Side-chain swaps in a nanobody designed against a Pseudomonas monooxygenase

The target was an antibiotic biosynthesis monooxygenase from Pseudomonas.

Target sequence: MTTYQRALIRANNGCDEVLGAYLCEAFDHASSIAGCTAFTIEADPQFSSSWRLNATWESTEAMQAFIGGEQLAQVLSHALQQGWIREINCNVPHSRAAA

Starting nanobody, numbered sequentially along its chain: EVQLVESGGGLVQAGGSLRLSCAASGRIFSRLEVGWFRQAPGKERTFVARISWSGGSTYYADSVKGRFTISRDNAKNTVYLQMNSLKPEDTAIYYCAALVVDENSTISLYWGQGTQVTVSS

All structures, and all verdicts on whether a swap strengthened, weakened or maintained binding, came from computation rather than measurement.

In the first round, the nanobody swaps Y59K/V101I/I107R were predicted to destabilize the complex severely. In CDR3, V101 had rested against target I67, and I107 against I67 and L72, while Y59 in CDR2 only grazed Q74. The variant had no reliable pose. Arginine plausibly suited that hydrophobic patch poorly, although no swap was isolated. The starting design remained the incumbent, the best so far.

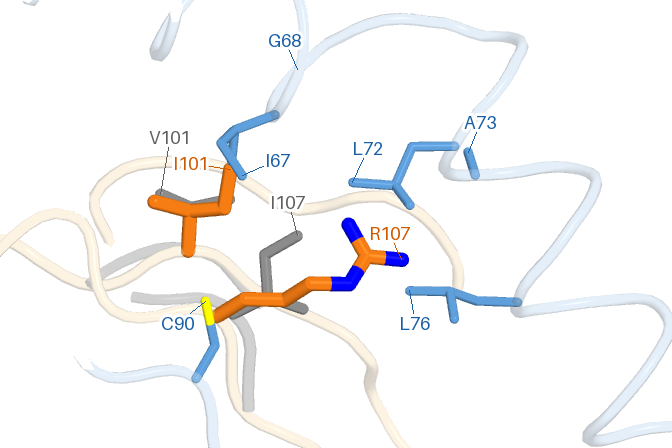
I107R and V101I overlaid on the earlier pose near target I67 and L72, with old side chains gray, new ones orange and target residues blue. Here and below, any dashes link polar atoms that lie close in one sampled model; a bond that most other predictions lack is treated as absent in the text.

L32Q/E33K, in CDR1, was also predicted to be strongly destabilizing. L32 had brushed target I67, G68 and A73, and E33 had packed against and hydrogen-bonded to S77. No dependable pose emerged, perhaps partly because lysine cannot accept a hydrogen bond from serine as glutamate can.

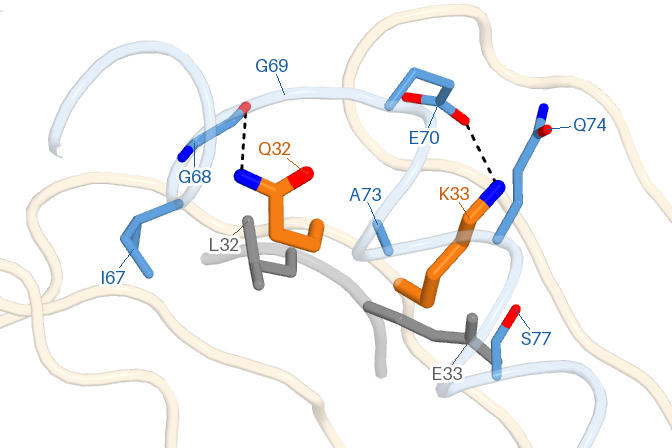
E33K and L32Q near target A73 and S77.

The CDR3 pair S105Y/T106N was predicted to stabilize the complex and became the incumbent. S105 had scarcely reached target M63, Q64 and I67, whereas tyrosine packed against them. N106 kept threonine's contact with C90. The broad aromatic ring offered the likelier explanation, though the swaps were only tested together.

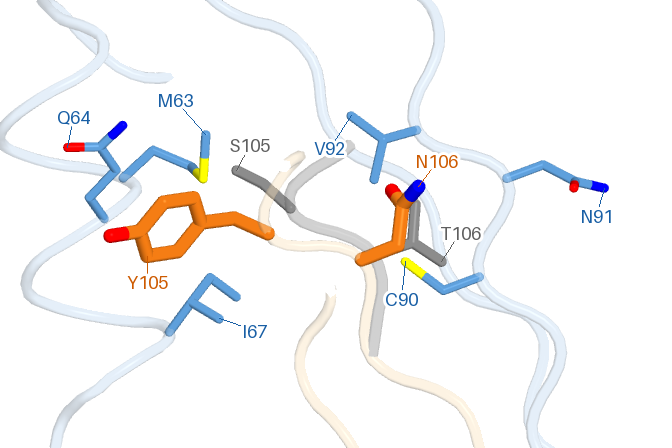
S105Y and T106N with target M63, Q64, I67 and C90.

Predicted stability fell with E33V/N106S. Valine still lay against target S77 but could not hydrogen-bond to it, and S106 traded packing on C90 for a bond to the V92 backbone. Nanobody Y59 gained contact with Q81, but L32 lost A73 and I107 lost L76. The new contacts apparently failed to cover the losses.

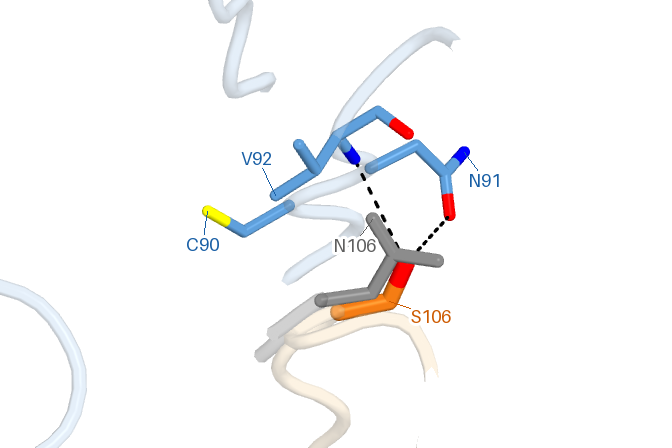
N106S beside target C90, N91 and V92.

A large predicted destabilization followed R50K/L99A. R50, in CDR2, had packed against target S77 and hydrogen-bonded to Q81, while L99, in CDR3, had covered L76. The variant could not be placed with confidence. Lysine offers fewer hydrogen-bonding options than arginine, and alanine far less nonpolar surface than leucine, so either could have contributed.

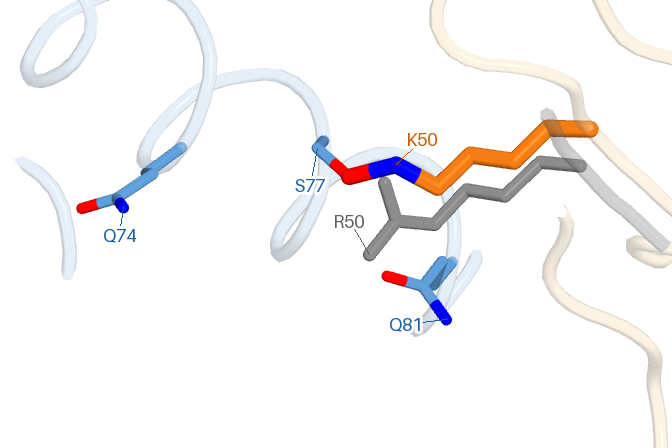
R50K near target S77 and Q81.

S52I/S57D/S108N was predicted to destabilize the complex. Neither CDR2 serine had made lasting contact with the target; I52 now grazed S77, and D57 stayed clear. In CDR3, N108 added a faint touch of C90 to serine's equally faint one of I88. These marginal changes did not explain the result.

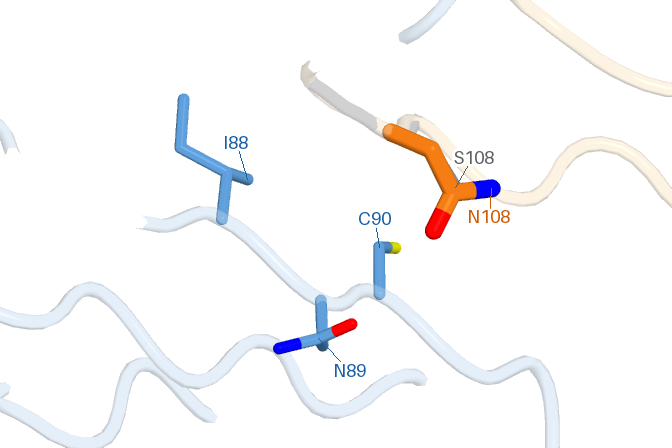
S108N beside target I88, N89 and C90.

The next round, L32E/E33V, likewise lowered predicted stability. L32 had packed against target A73, a small nonpolar helix residue, but glutamate found no steady partner. V33 only skimmed S77, without the hydrogen bond. CDR1 thus seemed to have loosened its hold on the helix.

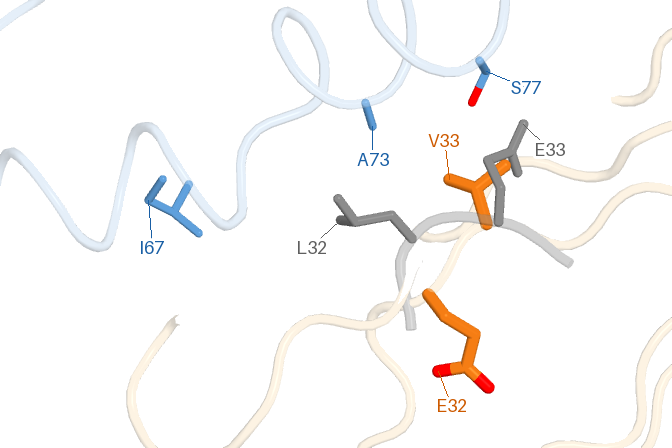
E33V and L32E near target I67, A73 and S77.

With R50E/I107W, predicted stability was essentially unchanged, and the incumbent stood. E50 hydrogen-bonded to target S77 as well as Q81, suggesting that this position did not require a positive charge. W107 retained isoleucine's contacts with I67, L72 and L76, reached A73 and bonded to the I67 backbone. Nanobody Y59 settled against Q81, but L32 lost A73 and E33 lost its bond to S77. Gains and losses may have cancelled.

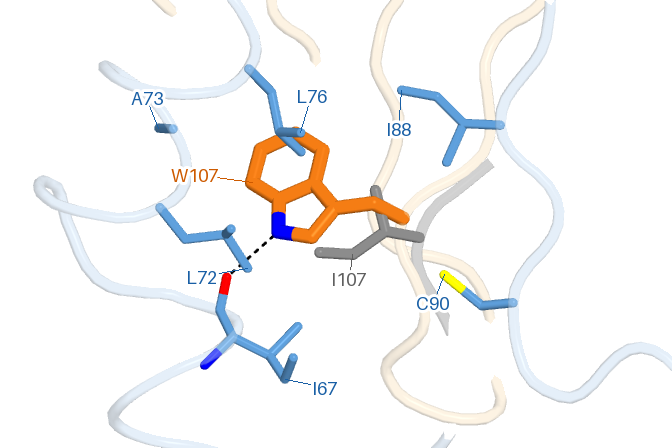
I107W among target I67, L72, A73 and L76.

E33R/Y59R/Y105R was predicted to destabilize the complex greatly. It replaced the glutamate bonded to target S77, a tyrosine grazing Q74 and Q81, and the ring lying on M63, Q64 and I67. No credible pose remained. So much added positive charge may have suited these uncharged partners badly, but individual effects could not be separated.

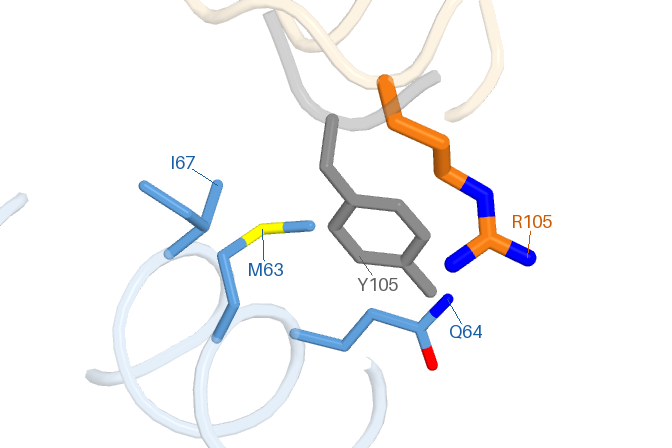
Y105R overlaid on the earlier pose near target M63, Q64 and I67.

For Y59F/I107V/L109I, the prediction was again a steep loss of stability. F59 lacked even tyrosine's light contacts. V107 gave up target I67, L72 and L76 and packed against I88 instead, while I109 kept leucine's partners, L80 and I88, and added I85. Valine was probably too short to reach the helical side of the patch.

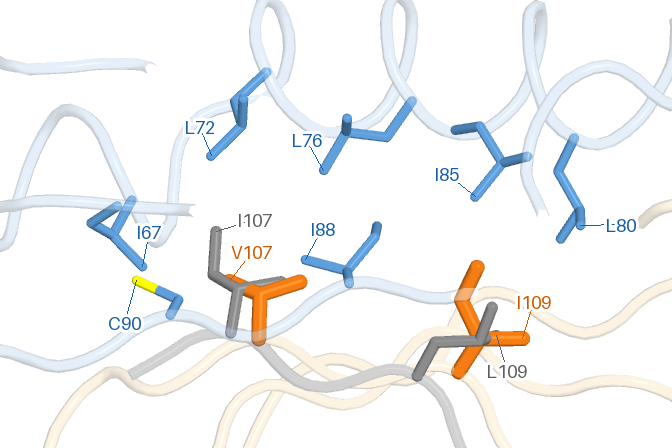
I107V and L109I with target I67, L72, L76, L80 and I88.

Y59I/Y105F was predicted to be destabilizing. I59 kept only a light touch of target Q81, and F105 held Q64 and I67 but lost M63. Nanobody R50 also lost its hydrogen bond to Q81. The missing tyrosine hydroxyl at 105 may have mattered, as may the disturbance around Q81.

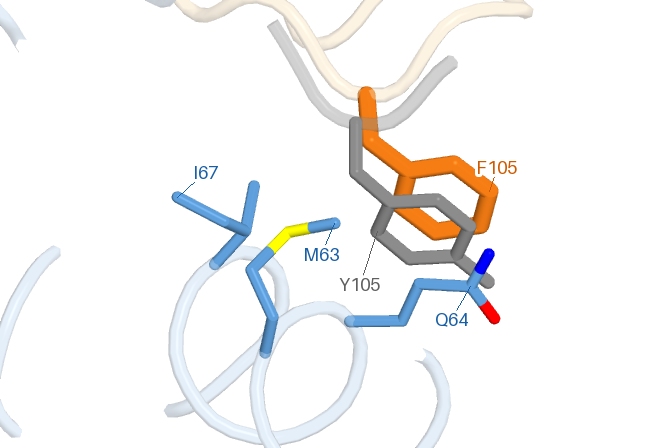
Y105F beside target M63, Q64 and I67.

N104D/I107L was predicted to stabilize the complex and took over as incumbent, retaining Y105 and N106. D104 merely grazed target V92, where asparagine had made no steady contact. L107 kept L72 and L76, exchanged I67 for I88, and formed a backbone-to-backbone hydrogen bond with C90. Nanobody L109 paired similarly with I88, and N106 bonded to the V92 backbone. In CDR1, L32 lost A73, and E33 shifted its packing from S77 to A73. Leucine's shape may have let CDR3 lie along the target's strand as in a β-sheet, although a role for D104 was not excluded.

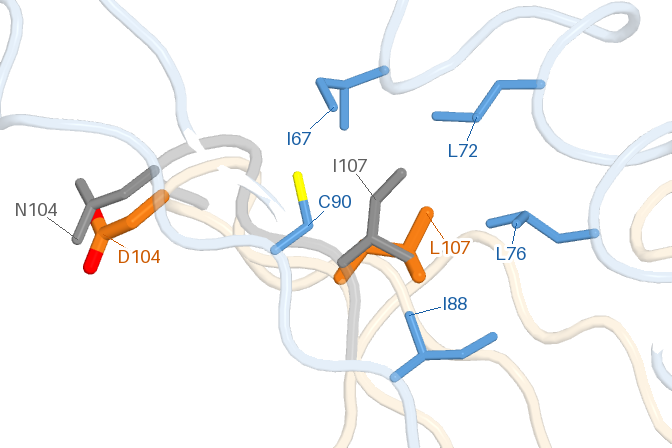
I107L and N104D with target L72, L76, I88 and C90.

A sharp drop in predicted stability came with R31N/L109Q. In CDR1, N31 lost arginine's glancing contact with target G68. Q109 still met L80 but lost both packing and backbone pairing with I88. Nanobody N106 gained N91, while framework W111 lost L80 and its bond to the R86 backbone. A polar amide between hydrophobic residues had probably unsettled this end of CDR3.

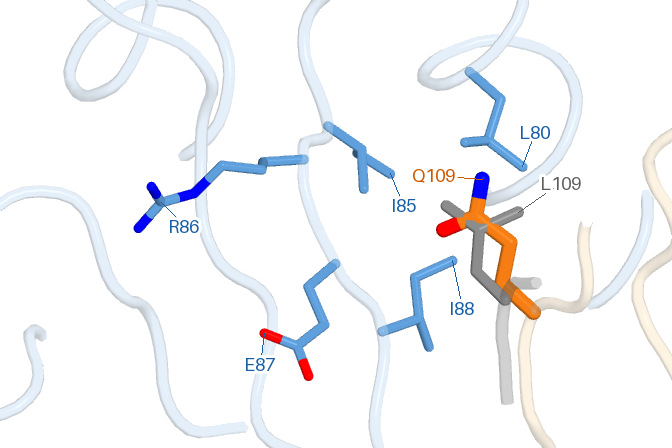
L109Q near target L80, R86 and I88.

D104L/L107A was predicted to destabilize the complex markedly. L104 grazed target V92 just as aspartate had. A107 preserved the backbone bond with C90 but lost L72, L76 and I88, and nanobody E33 lost A73. Backbone pairing seemed insufficient without a side chain filling the space between helix and strand.

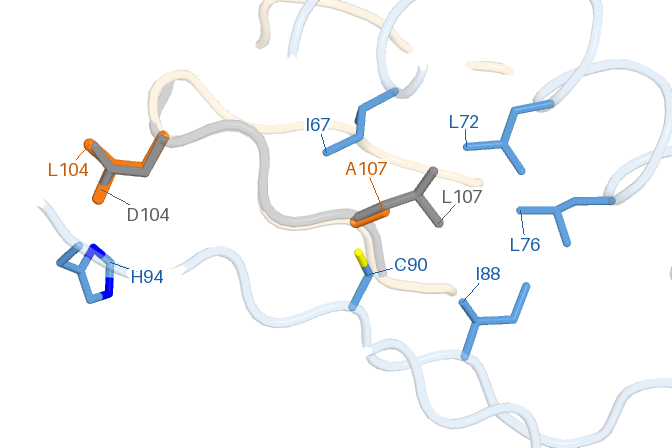
L107A and D104L with target L72, L76, I88 and C90.

L107K/L109I, too, was predicted to be severely destabilizing. Between them, the leucines had covered target L72, L76, L80 and I88 and paired with the strand, and the variant yielded no trustworthy pose. Burying lysine's charge was the likelier cause, though I109 had now appeared in two strongly destabilized variants.

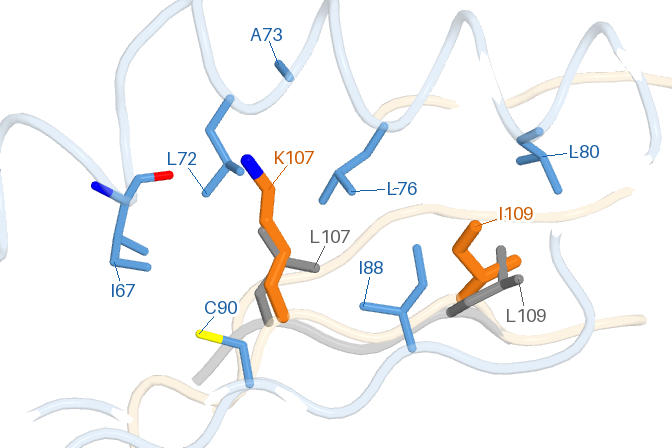
L107K and L109I overlaid on the earlier pose near target L72, L76, L80 and I88.

S30K/R31I/S108N was predicted to stabilize the complex and became the incumbent. In CDR1, K30 hydrogen-bonded to the backbone of target G68, where serine had made no steady contact, while I31 lost arginine's light touch of G68. N108 bonded to N89, which serine had only brushed. Nanobody S54 gained a bond to E70, L32 regained A73, and E33 moved its packing from A73 back to S77, although Y105 lost I67 and L107 lost L76. The added polar contacts plausibly outweighed those losses. S108N had earlier appeared in a destabilized variant without the N89 bond, so any benefit probably depended on context.

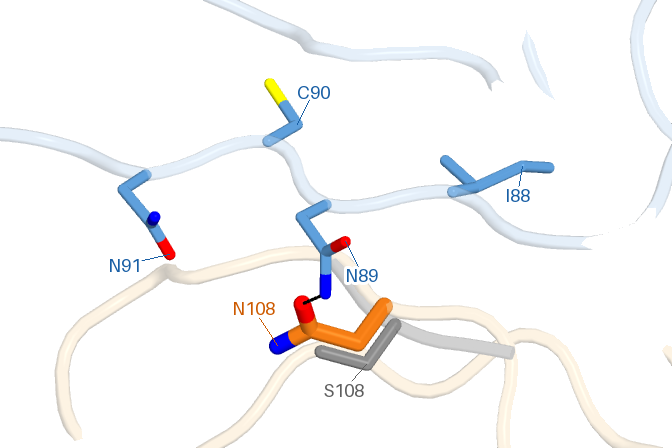
S108N beside target I88, N89, C90 and N91.

This design was the best overall, predicted with a confident interface to form a far more stable complex than the start. It carried S30K/R31I/N104D/S105Y/T106N/I107L/S108N.

Final sequence: EVQLVESGGGLVQAGGSLRLSCAASGRIFKILEVGWFRQAPGKERTFVARISWSGGSTYYADSVKGRFTISRDNAKNTVYLQMNSLKPEDTAIYYCAALVVDEDYNLNLYWGQGTQVTVSS

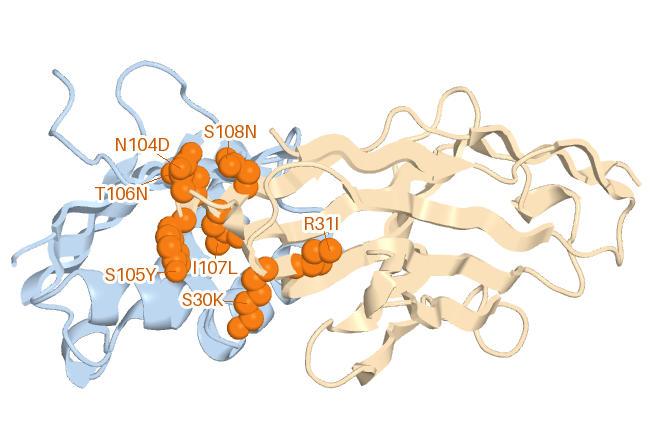
The final complex, with the target pale blue, the nanobody pale orange and side chains differing from the start as orange spheres.

The predictions favored a binder that covered the target's hydrophobic helix residues I67, L72, L76 and L80 while pairing its CDR3 backbone with the strand at I88 and C90. Leucines at nanobody positions 107 and 109 served best, supported by L99, V101 and framework F37 and W111. Position 107 appeared to need a sizeable hydrophobic side chain: tryptophan was tolerated, whereas every variant with valine, alanine, lysine or arginine fared much worse.

Around this core, the predictions favored nanobody Y105 against target Q64, a nonpolar L32 against A73, and hydrogen-bonding side chains at 33 and 50 facing S77 and Q81. Nanobody K30, S54, N106 and N108 supplied polar contacts at the rim. Because swaps always came in groups, these preferences remained inferences, but they argued against shrinking or charging the hydrophobic core, making position 109 polar, or replacing E33 with valine or a basic residue.